How can a small protein grip a surface that mixes negative charge with greasy patches? The site on this target, an archaeal Rieske domain-containing protein, sets acidic side chains among aromatic rings and exposed loop backbone. Its partner here is a helical minibinder of 91 residues.

Target sequence: MPRLAKVAAVEEISPGEMKSFEIDGRQILVANVEGKYYAMDALCSHDFWDLSEGTLEGNKVVCPGHAAVWNLETGTAEFDEELKPLTTYKIFVREGFVYLELD

Starting binder: GITSPADRALLAEFERLEDRYADEIWRRYLEERRRRGSASVRTFRRILVEINAEAYLEIKARRPPKAVRKAAMAHLIELTRAGIARVRRLQ

Computed backbone of the complex, before any changes:
């Protein structure tokens, strides 16, 4: 059964913002793209960079370390070599709060 | 945006720091290329990741306003993209 984690109030992540949260020992990036929320592993699979410190470009996040471009919908990277995909998470808003489904 | 003169000056200071680190990355890449006869984009990225981490930590240690930090990180990304493009032109 999936577990639900309450992450933040909707006001804590404005449109165009992203933040990293520690949930169940995982660093998870939550981004607000024009009112739609996305969740993905925050740590770049190629190195230690927290993607929330990068730049949000539409539904993609640019890693500040080596400029890999991560797709928030698929967890895949645009890069000149294949990178291991990051896990994306189901996310929804209920009663003014953002929730994640884990496992 | 960044509106205060003090914040704009701090950002300019960070951008100059990042420019110096980008020059160092390029210098190390050319040295590696010279020693080995060739060097890849992968080699360039290995060097830049280490040095970009140093730049980030130095900027973060100054505890800048969030807007200034985000702008500085955007500049770092642009320098990284420019560096990669430069390496590709040598291929």
């Amino acid at each position: 059964m999936p577990r639900l984690a309450k992450v933040a109030a909707v006001e804590e992540i404005s449109p165009g913002e992203m933040k990293s949260f520690e949930i169940d020992g995982r660093q998870i990036l939550v981004a607000n793209v024009e009112g739609k929320y996305y969740a993905m592993d925050a740590l770049c699979s190629h190195d230690f960079w927290d993607l929330s410190e990068g730049t949000l470009e539409g539904n993609k996040v640019v890693c500040p370390g080596h400029a890999a471009v991560w797709n928030l919908e698929t967890g895949t990277a645009e890069f000149d070599e294949e990178l291991k995909p990051l896990t994306t998470y189901k996310i929804f808003v209920r009663e003014g709060f953002v929730y994640l489904e884990l496992d | 945006g960044i509106t205060s003169p003090a914040d704009r000056a701090l950002l300019a200071e960070f951008e100059r720091l990042e420019d110096r680190y980008a020059d160092e990355i390029w210098r190390r890449y050319l040295e590696e290329r010279r020693r080995r006869g060739s060097a890849s984009v992968r080699t360039f990225r290995r060097i830049l990741v280490e040095i970009n981490a140093e730049a980030y930590l130095e900027i973060k240690a100054r505890r800048p306003p969030k807007a200034v930090r985000k702008a500085a990180m955007a500049h770092l990304i642009e320098l990284t993209r420019a560096g990669i493009a430069r390496v590709r032109r040598l291929q």

Every structure and binding effect described here comes from computation, with nothing measured. Each mutant is compared with the parent sequence, the best design up to that point. Target residues are labelled as such; all others belong to the binder.

## Mutant 1

What happens when R42G is paired with T80Y?

Result: The pair is predicted to destabilize the complex severely, leaving no reliable pose. In the parent, R42 on helix 2 forms a salt bridge with target E81, and T80 on helix 3 rests against target H66 and A67. Glycine cannot keep the bridge and tyrosine may be too bulky, but their effects cannot be separated.

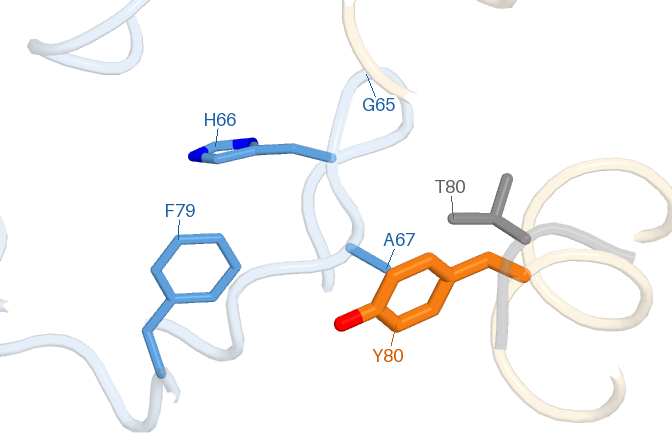
T80Y near target G65, H66, A67 and F79, with the old side chain gray, the new one orange and the target's residues blue. Dashes in these pictures mark polar contacts in a single prediction; the text counts only contacts that most of the models share.

## Mutant 2

What does R69G do?

Result: Strong destabilization is predicted, and the binder cannot be placed with confidence. R69, on helix 3, normally pairs with target E53. Glycine removes that positive charge and may also loosen the helix.

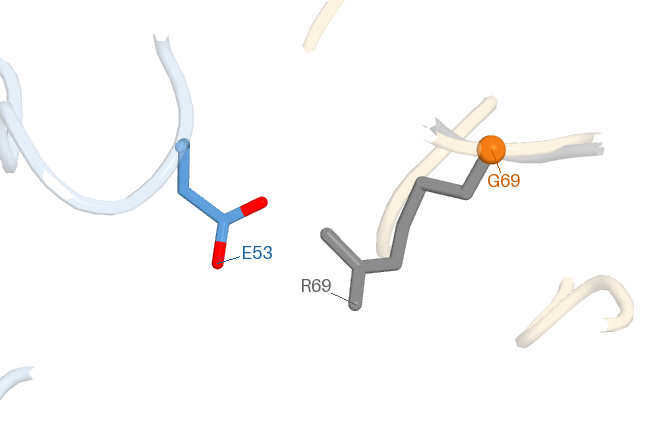
R69G beside target E53, overlaid on the parent pose.

## Mutant 3

How do R81K and R88N fare together?

Result: They are predicted to destabilize the complex greatly. On helix 3, K81 keeps arginine's salt bridge with target E57 but loses its packing against target V62, while N88 gives up the bridge to target D80. In addition, E78 comes close to the like-charged target E57, and K70 loses a hydrogen bond to the backbone of target G54. Any of these could contribute.

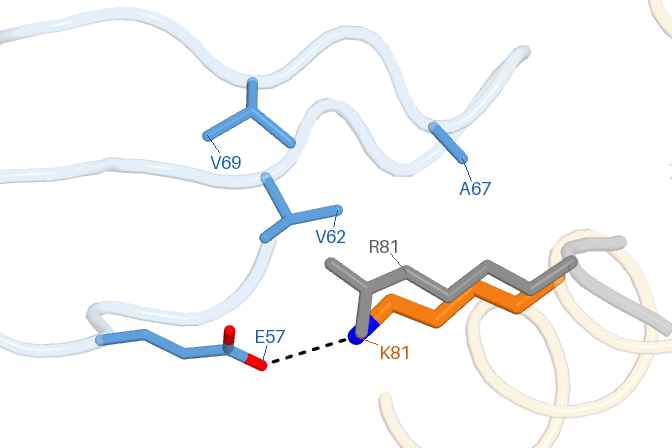
R81K with target E57, V62, A67 and V69.

## Mutant 4

What follows from K66I, K70E and I84R, all on helix 3?

Result: The trio is predicted to be highly destabilizing, with no dependable pose. In the parent, K66 has no lasting contact, K70 hydrogen-bonds to the backbone of target S52 and G54, and I84 grazes target H66. Glutamate cannot donate those bonds and may repel target E53, though it is only one suspect.

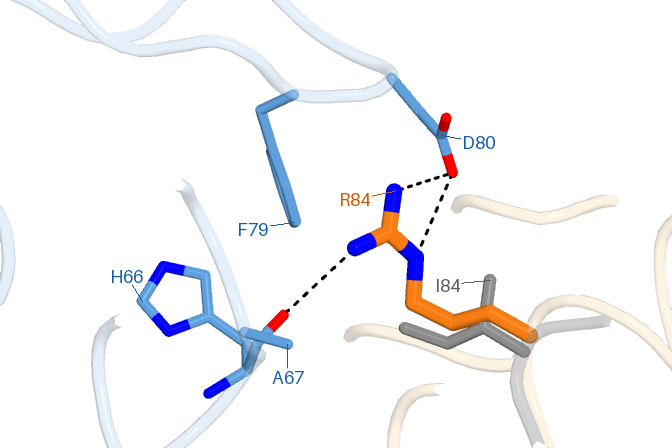
I84R among target H66, A67, F79 and D80.

## Mutant 5

How does helix 2 respond to R42N, V49N and Y56R?

Result: A large loss of stability is predicted, and the pose becomes uncertain. The substitutions remove the charge that pairs with target E81, the valine lying against target D47 and H66, and the ring resting on target W49 and E53. Which matters most is unresolved.

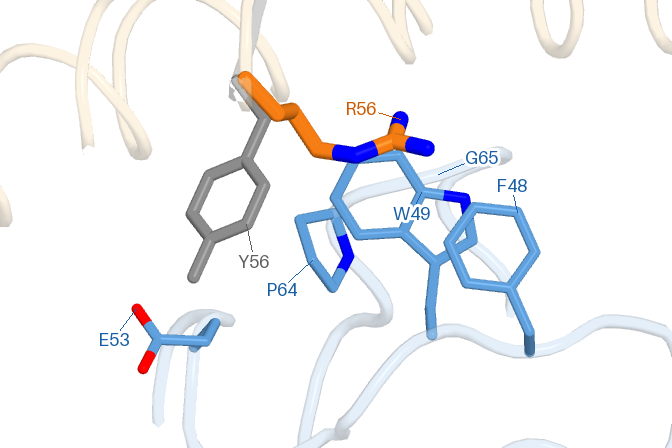
Y56R overlaid on the parent pose, near target F48, W49, E53 and P64.

## Mutant 6

What about E18V, R45T and I84F?

Result: This combination is predicted to stabilize the complex and becomes the parent sequence. F84 lies against target H66 and F79, where isoleucine only brushed the histidine. On helix 2, T45 gives up arginine's bridge to target D80 but keeps contact with target F79, and V41 now meets target D80. Position 18, on helix 1, has no steady contact either way. Added aromatic packing is a plausible cause, although no substitution is isolated here.

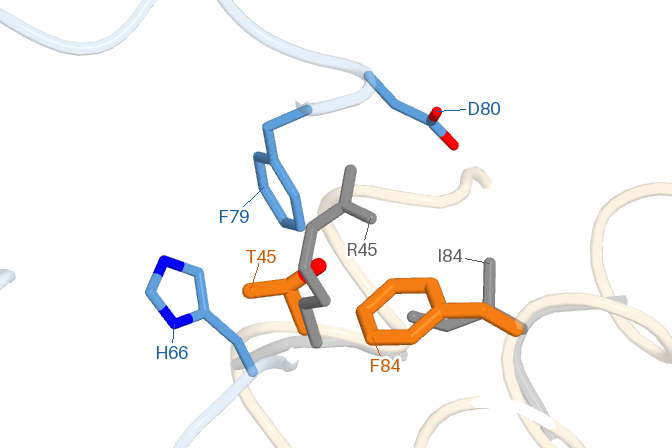
R45T and I84F with target H66, F79 and D80.

## Mutant 7

What is the effect of V49S?

Result: Serine is predicted to stabilize the complex, and it is carried forward. Like valine, it sits against target H66, but its hydroxyl adds a hydrogen bond to that histidine, which probably explains the gain.

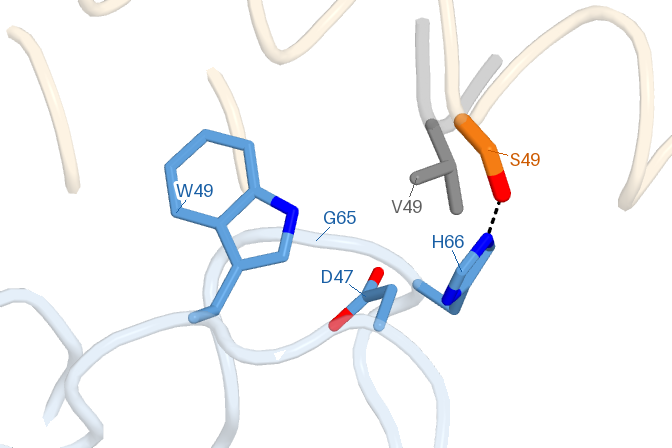
V49S near target D47, W49, G65 and H66.

## Mutant 8

Does K70H make a difference?

Result: Predicted stability is essentially unchanged, so the parent stays. Histidine only skims target S52, losing lysine's hydrogen bonds to the backbone of target S52 and G54. Those bonds apparently add little, perhaps because water serves as well.

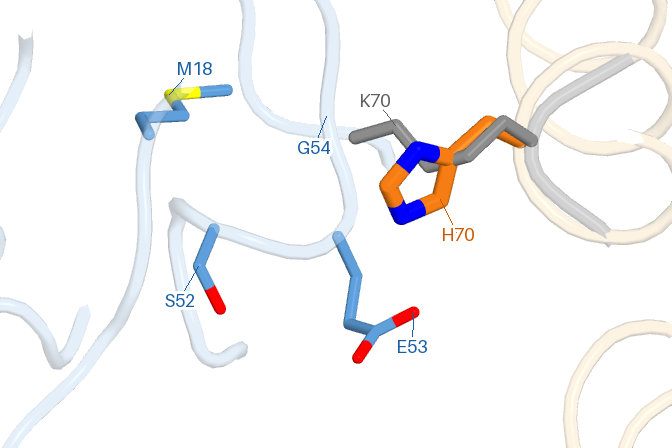
K70H beside target M18, S52, E53 and G54.

## Mutant 9

And K70L, at the same position?

Result: Leucine is predicted to stabilize the complex and joins the parent sequence. It trades the backbone hydrogen bonds for packing against target E53, while nearby M73 gains contact with target W49. Glutamate has a nonpolar stem, and covering it may be worth more than lysine's bonds.

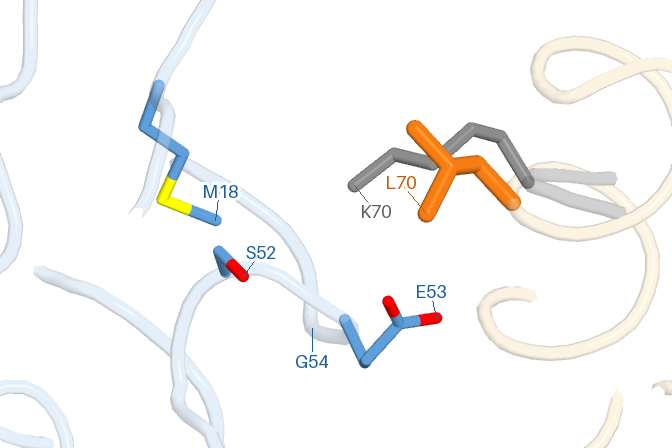
K70L beside target M18, S52, E53 and G54.

## Mutant 10

What does R81M do by itself?

Result: It is predicted to destabilize the complex sharply, and no convincing pose emerges. Arginine both pairs with target E57 and leans on target V62. Methionine could supply the greasy contact but has no charge, suggesting that the salt bridge matters.

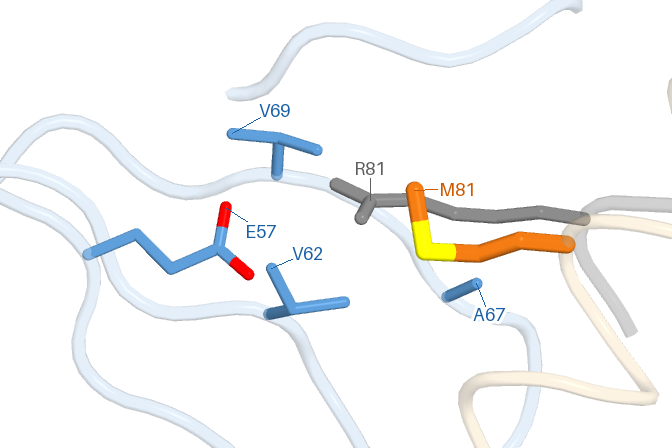
R81M with target E57, V62, A67 and V69.

## Mutant 11

How do R42Q, K66E and R81K combine?

Result: The complex is predicted to be far less stable, its pose unresolved. Glutamine cannot form a salt bridge with target E81, and position 66, which brushed target M18 and K19, reverses charge. Lysine keeps the charge at 81 but fell short of target V62 in mutant 3. Since R81K again has company, its own cost is unknown.

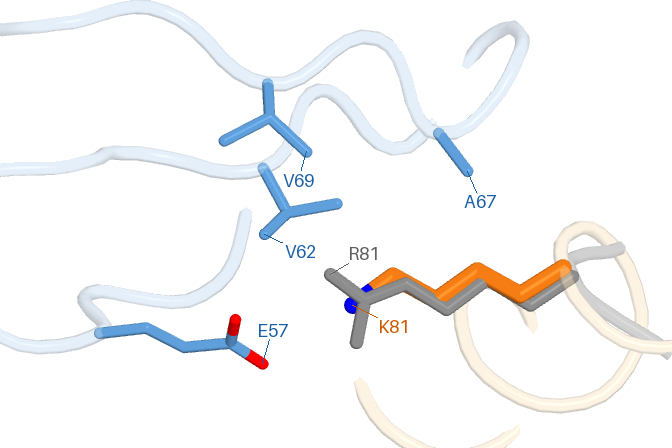
R81K overlaid on the parent pose, with target E57, V62, A67 and V69.

## Mutant 12

What comes of F84A?

Result: Alanine is predicted to destabilize the complex substantially. It reaches neither target H66 nor target F79, both of which the ring touched. S49 also loses its hydrogen bond to target H66, and L76 its contact with target P64; a new contact between R81 and target A67 does not compensate. This supports a role for F84 in mutant 6's gain.

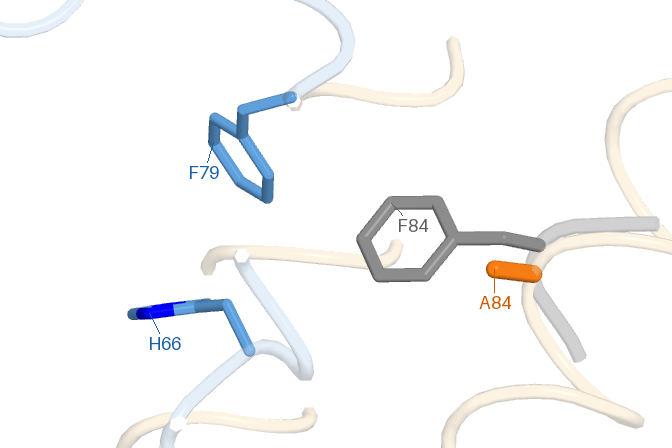
F84A opposite target H66 and F79.

## Mutant 13

What if helix 3 takes L70F, M73K and I77V?

Result: The prediction is major destabilization, without a trustworthy pose. In the parent, L70 covers target E53, M73 touches target W49 and P64, and I77 nestles against target G54, V62, C63 and P64. Adding bulk at 70, charge at 73 and a shorter side chain at 77 could each upset this nonpolar fit.

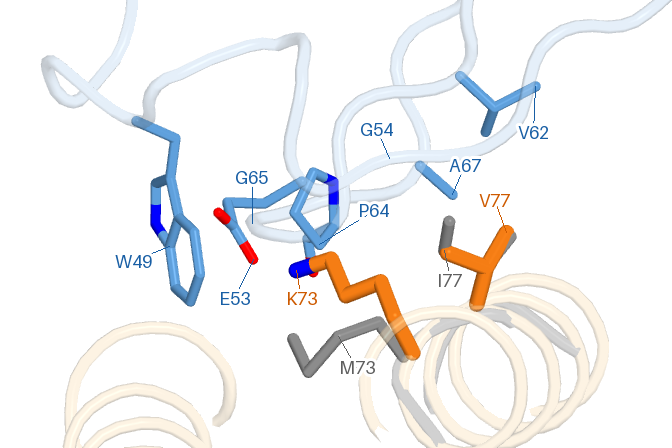
I77V and M73K overlaid on the parent pose, near target W49, E53, V62 and P64.

## Mutant 14

How does V41E fare?

Result: Glutamate is predicted to destabilize the complex heavily. Valine rests against target D80, whereas E41 makes no lasting contact, probably because the two acids repel. R42 also loses its bridge to target E81, and F84 its packing on target H66 and F79.

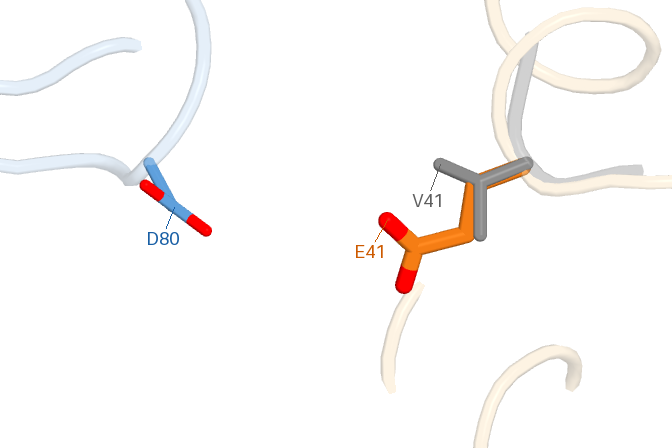
V41E near target D80.

## Mutant 15

What do T45Q, Y56D and R88Y do together?

Result: Predicted stability drops steeply, and the binder's placement is unclear. In the parent, T45 touches target H66 and F79 and forms a backbone hydrogen bond with the histidine, Y56 lies on target W49 and E53, and R88 pairs with target D80. Glutamine may crowd its site, aspartate puts an acid near target E53, and tyrosine forfeits a salt bridge. The blame cannot be divided.

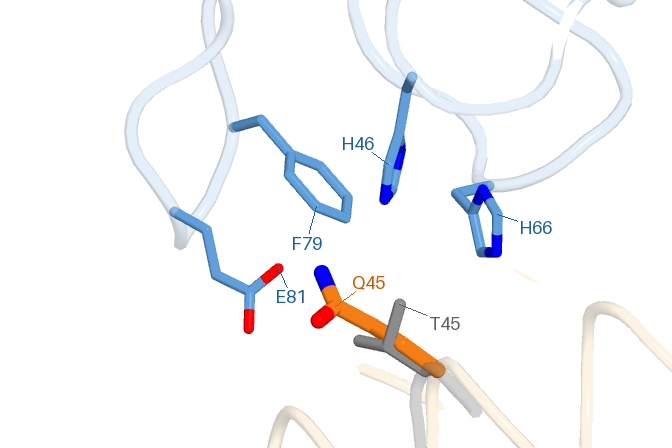
T45Q overlaid on the parent pose, with target H46, H66, F79 and E81.

## Mutant 16

What happens with S49I and M73F?

Result: The pair is predicted to stabilize the complex and is kept. I49 stays against target H66 without serine's hydrogen bond, while F73 retains target P64 and exchanges target W49 for target E53. Y56 gains a hydrogen bond to the backbone of target D50, and R69 gains packing on target E53. Meanwhile, T45 and F84 stop packing against target H66, and L76 leaves target P64. A closer fit around target E53 may outweigh these losses, but neither substitution is tested alone.

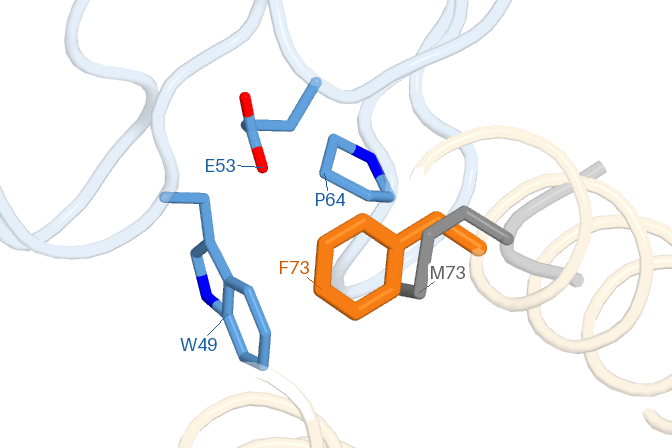
M73F with target W49, E53 and P64.

## What does this target want from a binder?

Mutant 16 is the best design overall, predicted to form a far more stable complex than the starting binder, with a confidently modelled interface. It carries E18V, R45T, V49I, K70L, M73F and I84F.

Final binder: GITSPADRALLAEFERLVDRYADEIWRRYLEERRRRGSASVRTFTRILIEINAEAYLEIKARRPPKAVRLAAFAHLIELTRAGFARVRRLQ

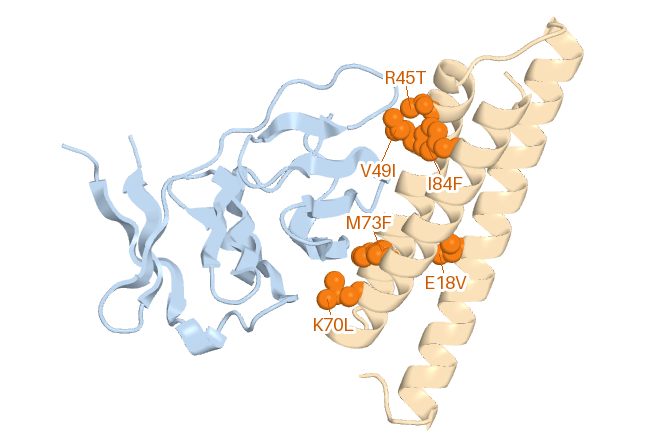
The whole final complex, with the target pale blue, the binder pale orange and side chains that differ from the start as orange spheres.

The predictions favor arginines facing the target's acids. R69, with target E53, and R81, with target E57, have the clearest support. R42 and R88 pair with target E81 and D80, but are changed only alongside other positions.

Between these charges, the predictions favor close, largely nonpolar packing: L70 and F73 on target E53, I77 on target V62 and P64, Y56 on target F48 and W49, and a large ring at 84 on target F79. Target H66 accepts serine or isoleucine at 49, with L48 and the compact T80 alongside, while N52 hydrogen-bonds to the backbone of target G65.

Avoid an acid at 41, alanine at 84, and removing the charge at 69 or 81. Not every polar contact needs saving, since designs without those of R45, S49 and K70 are predicted to form more stable complexes.